# Fitting a nanobody to a DUF5606 protein

How can a binder cover oily side chains when charged groups lie right beside them? Burying nonpolar surface is favorable, but a charge taken out of water usually needs a partner. This site on a DUF5606 domain-containing protein from Bacteroidota poses both demands to a 125-residue nanobody.

Target sequence: MNLKSIISVTGKPGLYKIVSQTKNGFVVESLVDNKKVPVYASDKVSALEDISIYTTSEDMPLIEVYAKLYESTKGAEAIDHNAKPEELRAFLAKVVPFDQERVYNSDLKKLFLWFNILVKSDFIKNQEAEAKKEVAAQKDDKKKVTEKKTTAPKKVAAAKPIVAKKPSATKAPIKKAAGSKKNG

Starting nanobody: EVQLLESGGGEVQPGGSLRLSCAASGFIFGFAIMSWYRQAPGKQREWVSTIDKDGRTSYAESVKGRFTISRDNAKNTLYLQMSSLRAEDTAVYYCAKGSPMLREEDDDEYSYGYWGQGTLVTVKP

Predicted starting complex, target first:
């Protein structure tokens, strides 16, 4: 699963898929009603692929949370986002050890609202089908490109210290962009 | 998948200048908060500078006035212009992409889970 092209826009309901890039922003398509609308550079936008949630240990990318939910519901919608807060918490706790104190009830409503939109629109199903097709094509390309394992790029794909990449991020200054928030 | 590739490192004399670049792909660059970090041998990685999607910048005190972060959203590239370089600036410099935390209101809580492989900057003693 990837949420590469999916965004939310402050002030606009639902989720949107980016269709094309323009000079001044993007053209997006609603996953709810399939209408295309412009989104400008001045709009406040959040890319779902970039979002994480708090857990009892390391922060978890939202895409991983949704993969676990999708598997748990066997591809169906999850609990209604308007359910009672304790029901939302119990539902998510079955699949993710989220931080009960740092994740607010309103965050959970948003989490389930978005998940159910993705499922209703069949976005996840369609993406899985494209991924299988792409993986098959890449395997063929690799065989085709070099009849042998020509030098595997040798470069070790893990060329750099993979080990330090993810974990150190949780220690990074979380509020460094705060200066941009208040000009102070 | 997110990919960040730094370049522009090298050897330079004290007082010299270098411009680092970070080519980004696999995400919507114009919406991302981006940062530079550095790690000197034997030390922990330290924050250098951040630029948000609106172009607002912030800098670590040790580099303020000498380094300038910028971005070119049309080329999906992050830059760090370094001037008046000193021996203590010797480090591997990393490009990092911020990941906001899920909140009902969009706010400034971020974590940095995606990093490049780094580019070495050596300022000769």
């Amino acid at each position: 699963m990837n949420l590469k092209s999916i965004i939310s826009v402050t002030g606009k309901p639902g989720l949107y898929k980016i269709v094309s890039q323009t000079k001044n922003g993007f053209v997006v398509e609603s996953l709810v009603d399939n209408k295309k609308v412009p989104v400008y550079a001045s709009d406040k936008v959040s890319a779902l692929e970039d979002i994480s949630i708090y857990t009892t240990s390391e922060d978890m990318p939202l895409i991983e949370v949704y993969a676990k939910l999708y598997e748990s519901t066997k591809g169906a919608e999850a609990i209604d986002h308007n359910a009672k807060p304790e029901e939302l918490r119990a539902f998510l706790a079955k699949v993710v050890p989220f931080d009960q104190e740092r994740v607010y009830n309103s965050d959970l409503k948003k989490l389930f609202l978005w998940f159910n939109i993705l499922v209703k629109s069949d976005f996840i199903k369609n993406q899985e089908a494209e991924a299988k097709k792409e993986v098959a094509a890449q395997k063929d390309d690799k065989k085709k490109v070099t009849e042998k394992k020509t030098t595997a790029p040798k470069k070790v794909a893990a060329a750099k210290p993979i080990v330090a990449k993810k974990p150190s991020a949780t220690k990074a200054p979380i509020k460094k962009a705060a200066g941009s928030k208040k000009n102070g | 998948e997110v990919q960040l590739l730094e370049s522009g490192g090298g050897e330079v004399q004290p007082g010299g200048s270098l411009r680092l670049s970070c080519a980004a792909s696999g995400f919507i660059f114009g919406f991302a908060i981006m940062s530079w970090y550095r790690q000197a041998p034997g030390k922990q990685r330290e924050w250098v500078s951040t630029i948000d999607k609106d172009g607002r910048t912030s800098y670590a005190e040790s580099v303020k006035g000498r380094f300038t972060i910028s971005r070119d959203n049309a080329k999906n590239t992050l830059y760090l212009q370094m001037s008046s370089l000193r021996a203590e600036d010797t480090a591997v410099y990393y490009c990092a992409k911020g990941s906001p935390m899920l909140r009902e209101e969009d706010d400034d809580e971020y974590s940095y889970g995606y990093w490049g492989q780094g580019t070495l900057v050596t300022v000769k003693p």

All structures and outcomes here are computed, with no experimental confirmation. Numbering is sequential along each chain, not by an antibody scheme, and residues belong to the binder unless marked as the target's.

The starting design, which engages mainly through its third binding loop, CDR3, is the current lead until a candidate improves on it.

## Candidate 1

Is p.Gly26Lys/p.Phe27His/p.Ile28Tyr/p.Thr50Trp worth synthesizing for tighter predicted binding?

Prediction: No, it probably binds worse. In CDR1, Ile28 rests against target Phe26, while Gly26 and Phe27 only graze the surface; Thr50 in CDR2 has no regular partner. Tyrosine may be too bulky at 28, but the variant cannot be placed reliably enough to tell.

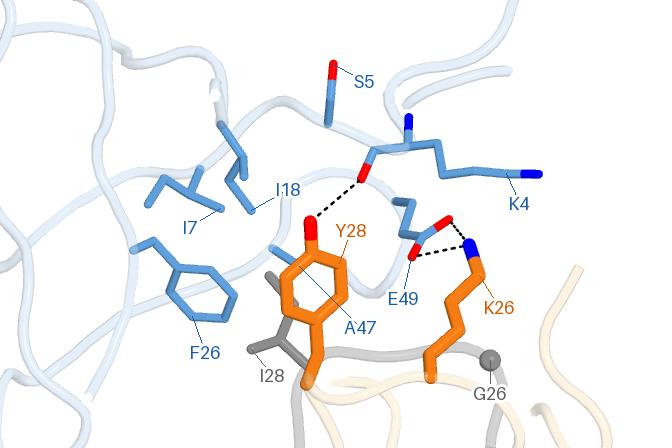
Changes p.Ile28Tyr/p.Gly26Lys near target Lys4, Phe26 and Glu49, with old side chains gray, new ones orange and target residues blue. The close-ups each come from a single predicted structure, whose polar contacts are dashed; the discussion ignores those that don't recur across predictions.

## Candidate 2

In the model, does p.Arg56Leu/p.Arg103Ile/p.Asp106Gln tighten or loosen the complex?

Prediction: It loosens the modelled complex, leaving its geometry uncertain. Arg103 forms a salt bridge with target Asp107, and Asp106 hydrogen-bonds to target Thr10 and Ser46. Isoleucine cannot supply that bridge, a plausible cost.

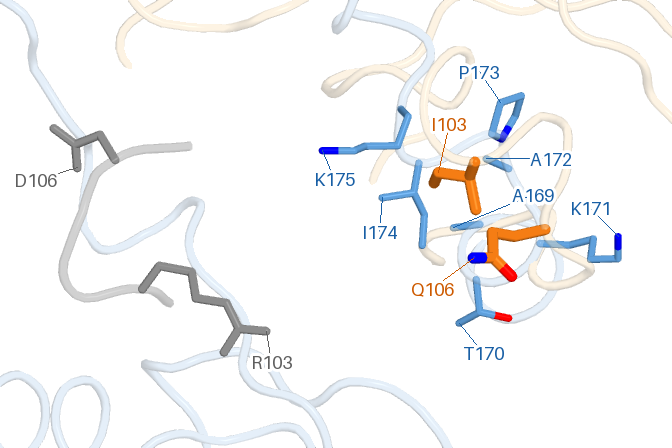
Changes p.Arg103Ile/p.Asp106Gln overlaid on the earlier pose, near target Lys171 and Ile174.

## Candidate 3

Would p.Ser99Glu/p.Asp106Glu/p.Asp108Gly/p.Ser111Phe be expected to mature affinity?

Prediction: No, predicted affinity erodes. Ser99 hydrogen-bonds to the backbone of target Asp50, so glutamate would put one acid beside another. Repulsion is only a guess, since no dependable structure emerges.

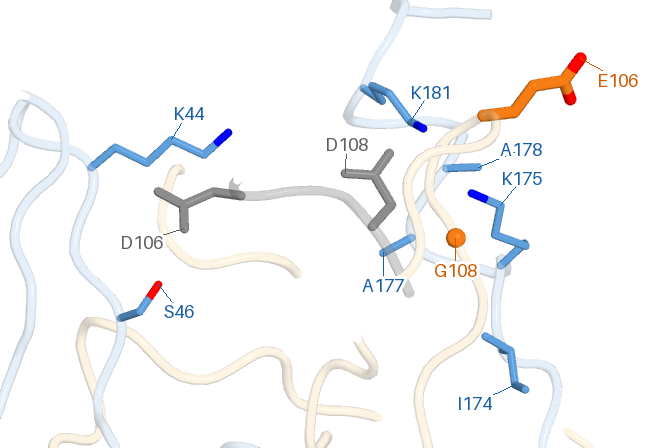
Changes p.Asp106Glu/p.Asp108Gly overlaid on the earlier pose, near target Lys44 and Ser46.

## Candidate 4

What is the computed binding outcome of p.Met101Leu/p.Tyr110Val?

Prediction: A reduction, with no well-defined complex. Met101 lies against target Ser52, Ile53, Tyr54 and Asp59, while Tyr110 has no lasting contact. Leucine keeps the nonpolar character, so the contacts do not readily explain the loss.

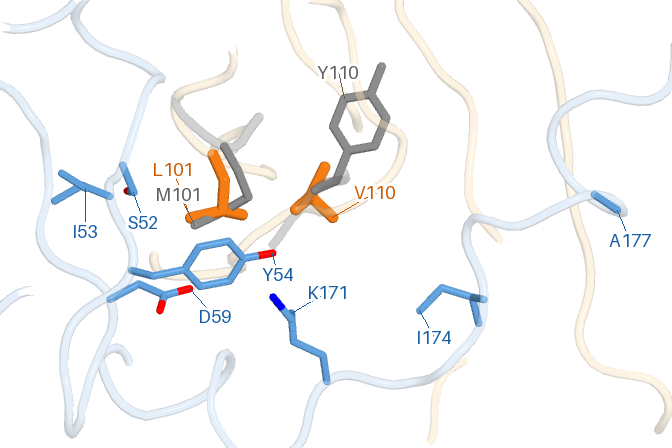
Changes p.Met101Leu/p.Tyr110Val with target Ser52, Tyr54 and Asp59.

## Candidate 5

What is the expected binding outcome of p.Pro100Gly/p.Leu102Arg/p.Glu104Met?

Prediction: Probably diminished binding. Leu102 nestles among target Ile51, Ile53, Lys110, Leu111 and Trp114, flanked by hydrogen bonds from Pro100 and Glu104. The new contacts are unresolved, but arginine likely suits this largely oily pocket poorly, and glycine may slacken the loop.

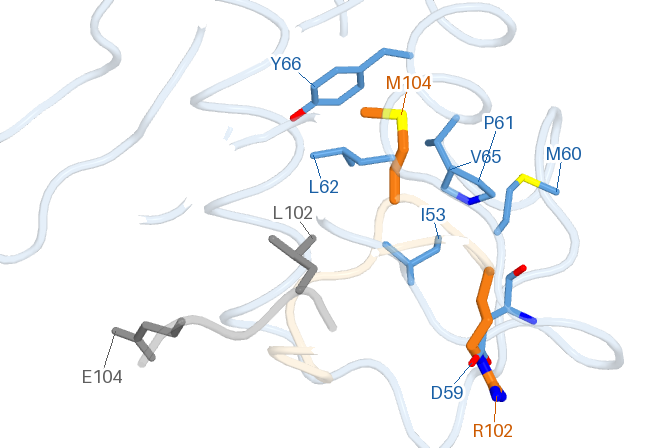
Changes p.Leu102Arg/p.Glu104Met overlaid on the earlier pose, near target Ile53 and Leu62.

## Candidate 6

Does p.Met101Asp/p.Asp106Leu/p.Ser111Glu merit synthesis for tighter predicted binding?

Prediction: No, it likely binds worse. Met101 and, more faintly, Ser111 touch target Asp59, which could repel two new acids. Leucine also lacks the hydrogen-bonding side chain of Asp106. The model offers no trustworthy arrangement to separate these explanations.

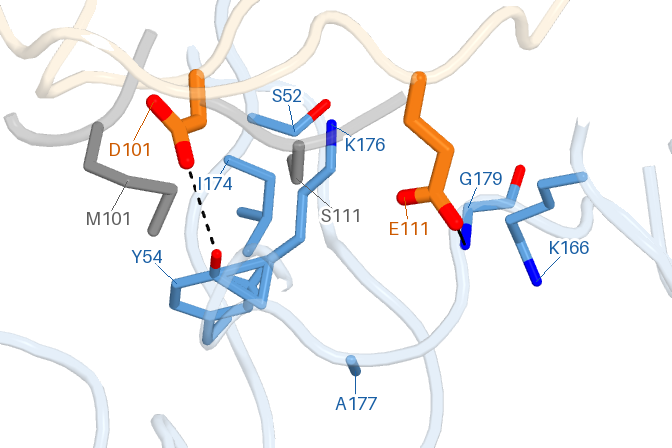
Changes p.Met101Asp/p.Ser111Glu with target Ser52 and Tyr54.

## Candidate 7

Does p.Ser99Ala/p.Leu102Ser/p.Arg103Gly/p.Tyr110Phe tighten or loosen the modelled complex?

Prediction: It loosens it, and the binder's placement becomes unclear. The changes remove the Ser99 hydroxyl, the pocket-filling bulk of Leu102, and the Arg103 side chain that meets target Tyr54, Tyr104 and Asp107. Any of these losses could matter.

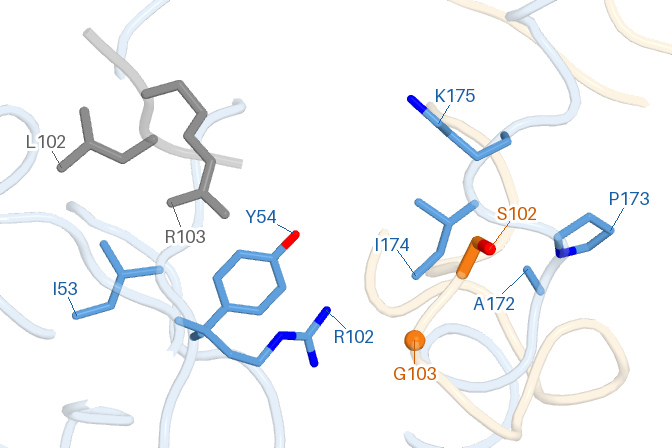
Changes p.Leu102Ser/p.Arg103Gly overlaid on the earlier pose, near target Ile53 and Tyr54.

## Candidate 8

Would p.Ser99Arg/p.Arg103Phe/p.Asp108Glu count as affinity-maturing in the model?

Prediction: No, it erodes computed affinity. Phenylalanine might lean on the target tyrosines as Arg103 does, but it cannot pair with the charge of target Asp107. Arginine at 99 may also fit poorly; without a settled structure, both ideas remain tentative.

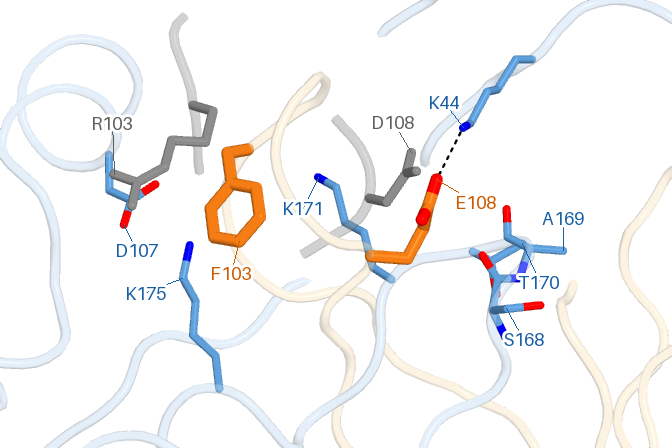
Changes p.Arg103Phe/p.Asp108Glu with target Lys44 and Asp107.

## Candidate 9

What is the modelled binding outcome of p.Pro100Arg/p.Met101Ile/p.Gly113Lys?

Prediction: An improvement, and all three changes enter the current lead. Arg100 keeps proline's backbone bond to target Ser52, adds another to target Asp50 and hydrogen-bonds to target Ser46. Unlike proline, it has a backbone NH to donate, which may help.

Ile101 covers target Ser52 and Tyr54, a smaller patch than methionine's. Where glycine had no partner, Lys113 meets target Pro61 and forms a salt bridge with target Glu64. The binder shifts, losing the Ser99 hydrogen bond, and no single change can take the credit.

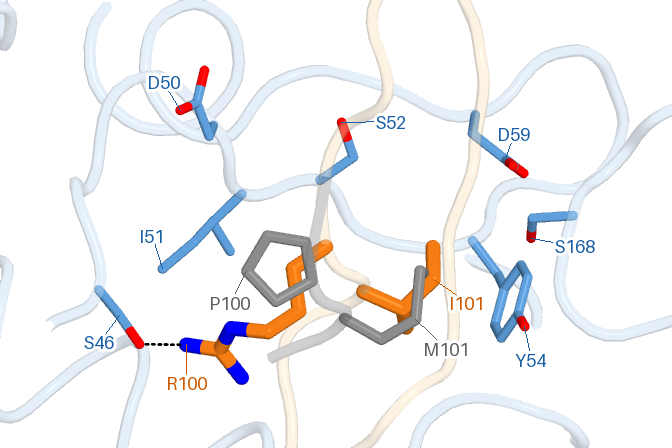
Changes p.Met101Ile/p.Pro100Arg with target Ser46, Asp50, Ser52 and Tyr54.

## Candidate 10

What binding outcome is expected from p.Ser99Asn/p.Asp107Glu?

Prediction: Probably improved binding, and both changes carry forward. Ser99 only brushes the target, whereas Asn99 lies against target Asp50 and Ile51 and hydrogen-bonds to target Ser52. Position 107, previously unengaged, gains a salt bridge to target Lys165. Extra reach may help at either position, though the binder also moves.

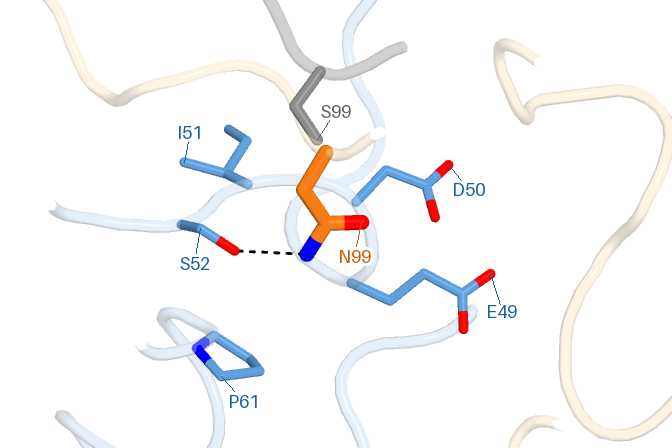
Change p.Ser99Asn with target Asp50, Ile51 and Ser52.

## Candidate 11

Is p.Arg56Trp/p.Lys97Gly/p.Gly98Asp/p.Leu102Asp worth making for tighter predicted binding?

Prediction: No, it probably binds far worse, and no credible complex appears. Glycine removes the salt bridge from Lys97 to target Asp50, while Asp98 brings a like charge nearby. Aspartate at 102 would also bury a charge in leucine's pocket. These penalties plausibly add up.

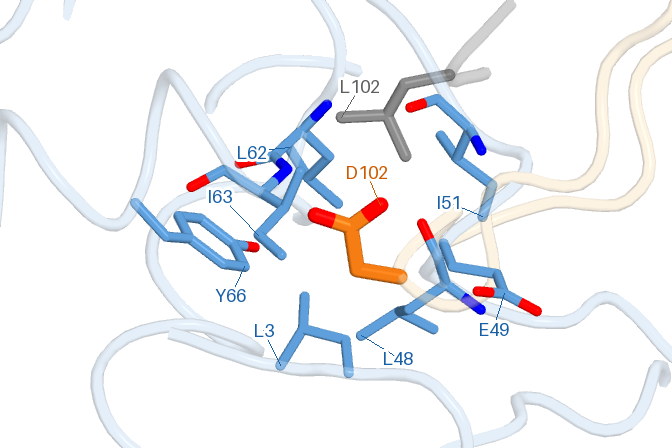
Change p.Leu102Asp overlaid on the earlier pose, near target Ile51 and Leu62.

## Candidate 12

In the model, does p.Phe31Leu/p.Ser58Asn tighten or loosen the complex?

Prediction: Neither; modelled binding is about the same, so the current lead stands. Leu31 keeps phenylalanine's contacts with target Phe26 and Ala47 and trades target Ile18 for Val45, suggesting that either nonpolar side chain serves. Position 58 moves from target Ala169 to Lys176.

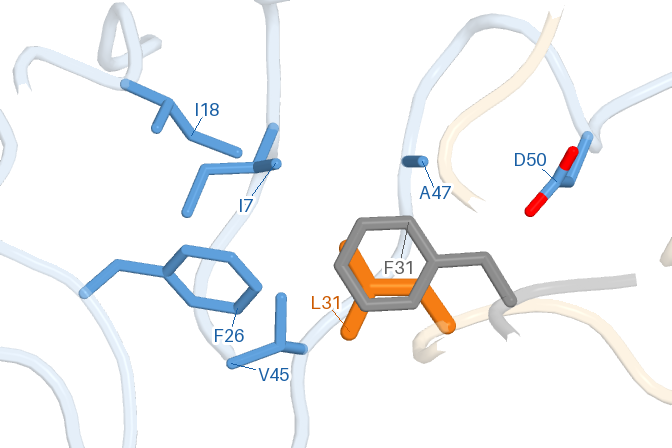
Change p.Phe31Leu with target Ile18, Phe26, Val45 and Ala47.

## Candidate 13

Is p.Glu104Gln/p.Lys113Tyr predicted to mature affinity?

Prediction: No, expected affinity stays roughly flat, and neither change is kept. Gln104 loses a hydrogen bond to target Ser106, but its backbone still bonds to target Asp107 and Lys110, perhaps explaining the tolerance. Tyr113 retains contact with target Pro61 and adds target Glu58, without net benefit.

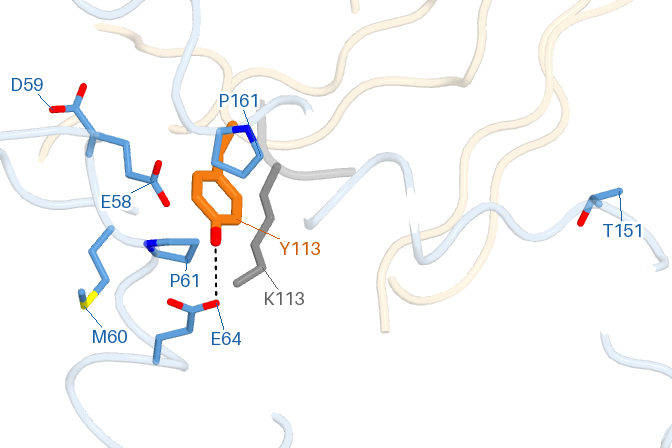
Change p.Lys113Tyr with target Glu58 and Pro61.

## Candidate 14

What is the computed binding outcome of p.Arg100Gln/p.Glu109Asp?

Prediction: A reduction. Gln100 preserves arginine's hydrogen bonds and removes a like charge near target Lys44. Asp109 still hydrogen-bonds to target Tyr54, but loses glutamate's packing there and its salt bridge to target Lys165. The shorter acid seems the likelier cause, although it is not tested alone.

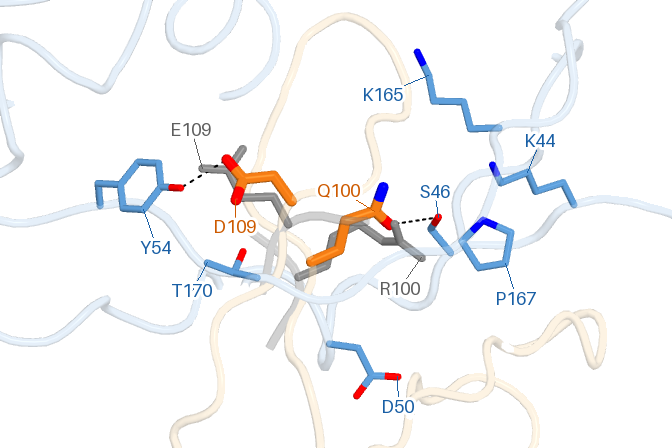
Changes p.Arg100Gln/p.Glu109Asp with target Lys44, Ser46, Tyr54 and Lys165.

## Candidate 15

What is the expected binding outcome of p.Arg56Ser/p.Asn99His/p.Ile101Arg/p.Tyr112Phe?

Prediction: Probably much diminished binding. In the current lead, Arg56 touches target Ile174, Asn99 bonds to target Ser52, and Ile101 rests on target Tyr54. A long, charged arginine may disrupt that last contact, but the variant's position is too uncertain to show it.

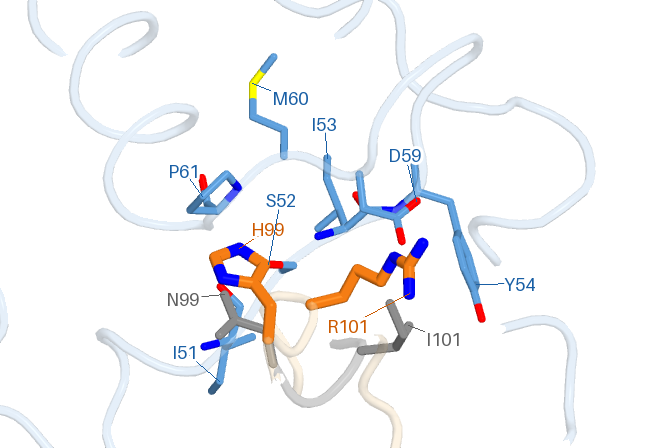
Changes p.Asn99His/p.Ile101Arg overlaid on the earlier pose, near target Ser52 and Tyr54.

## Candidate 16

Is p.Phe31Leu/p.Ser58Asn/p.Asn99His/p.Tyr112Phe worth synthesizing for tighter predicted binding?

Prediction: Yes, likely worth it, and all four changes join the current lead. His99 keeps asparagine's hydrogen bond to target Ser52 and extends its packing to target Ser52 and Pro61. Leu31 sits as in candidate 12, while Asn58 and Phe112 make only glancing contact. As the binder shifts, Lys53 gains a hydrogen bond to the backbone of target Asp43.

The changes at 31 and 58 are neutral as a pair, making histidine a plausible but unproven contributor. His99 and Phe112 also occur in candidate 15, which points to Arg101 or Ser56 as the trouble there.

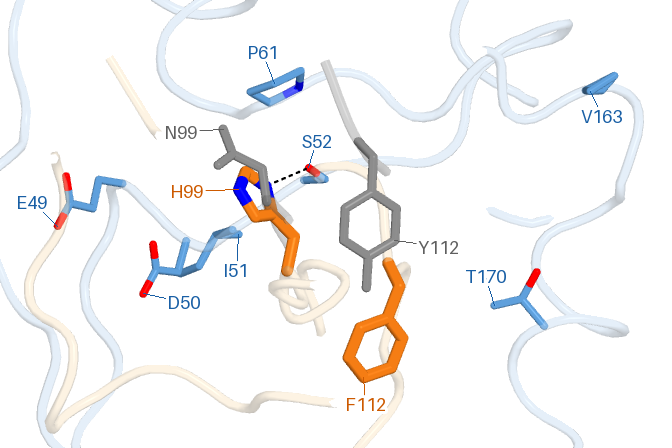
Changes p.Asn99His/p.Tyr112Phe with target Asp50, Ser52 and Pro61.

## Candidate 17

Does p.Gly30Ser/p.Lys53Gln/p.Glu105Arg tighten or loosen the modelled complex?

Prediction: Neither appreciably, so the current lead stays. Gln53 hydrogen-bonds to the target backbone at Val45 instead of Asp43, apparently an even trade. Positions 30 and 105 have little contact before or after.

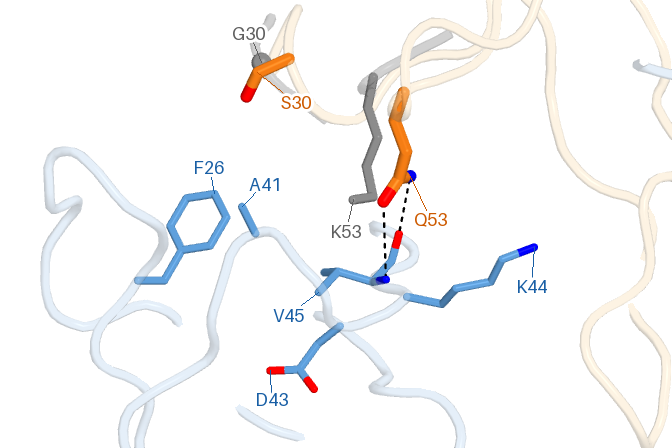
Changes p.Lys53Gln/p.Gly30Ser with target Phe26, Asp43 and Val45.

## Candidate 18

Would p.Gly26Ser/p.Phe27Tyr/p.Ser111Arg be expected to mature affinity?

Prediction: No, predicted affinity falls sharply. Ser111 hydrogen-bonds to target Asp59; Arg111, despite its complementary charge, bonds to target Tyr54 instead. Glu109 loses its bond to that tyrosine, His99 leaves target Pro61, and Ile28 loses its backbone bond to target Glu49. This rearrangement seems to outweigh the gains, including a bond from Ser26 to target Glu49.

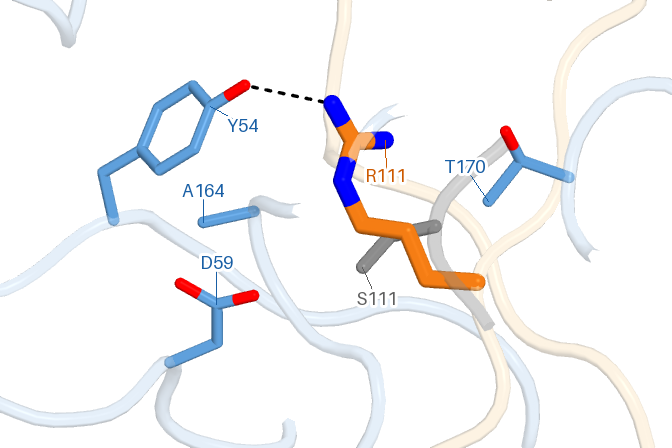
Change p.Ser111Arg with target Tyr54 and Asp59.

## What the target asks of a binder

Candidate 16, which inherits the changes of candidates 9 and 10, is the best design. It is predicted to bind far better than the start, with a moderately confident interface.

Final nanobody: EVQLLESGGGEVQPGGSLRLSCAASGFIFGLAIMSWYRQAPGKQREWVSTIDKDGRTNYAESVKGRFTISRDNAKNTLYLQMSSLRAEDTAVYYCAKGHRILREEDEDEYSFKYWGQGTLVTVKP

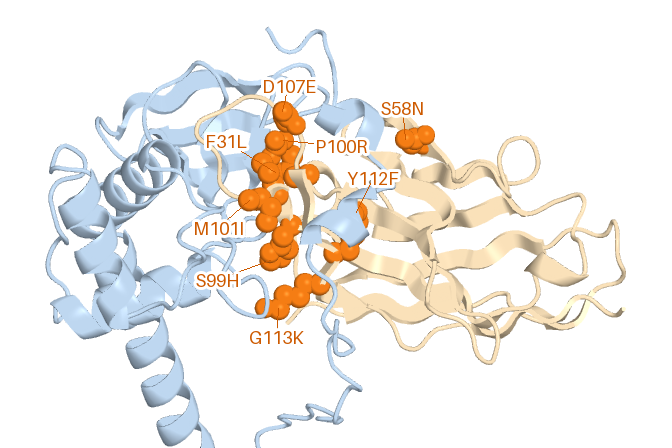
The final complex, with the target pale blue, the binder pale orange and side chains that differ from the start as orange spheres.

The predictions favor a CDR3 whose backbone pairs with target Asp50 and Ser52 and places nonpolar Leu102 in the pocket by target Trp114. Positive charges flank it: Lys97 for target Asp50 and Arg103 for target Asp107. They also favor a residue that both packs and hydrogen-bonds at 99, such as histidine, and the combination of Arg100, Ile101 and Lys113.

Around this core, the preferred design has a long acid at 109 for target Tyr54, a small polar side chain at 111 for target Asp59, and a nonpolar one at 31 for target Phe26. Glutamine at 53 or 104 and tyrosine at 113 appear tolerated.

Because changes always come in groups, the cautions are inferences. The predictions disfavor polar or charged residues at 102, charges at 99 or 101, removing the positive charge at 97 or 103, shortening 109 and enlarging 111.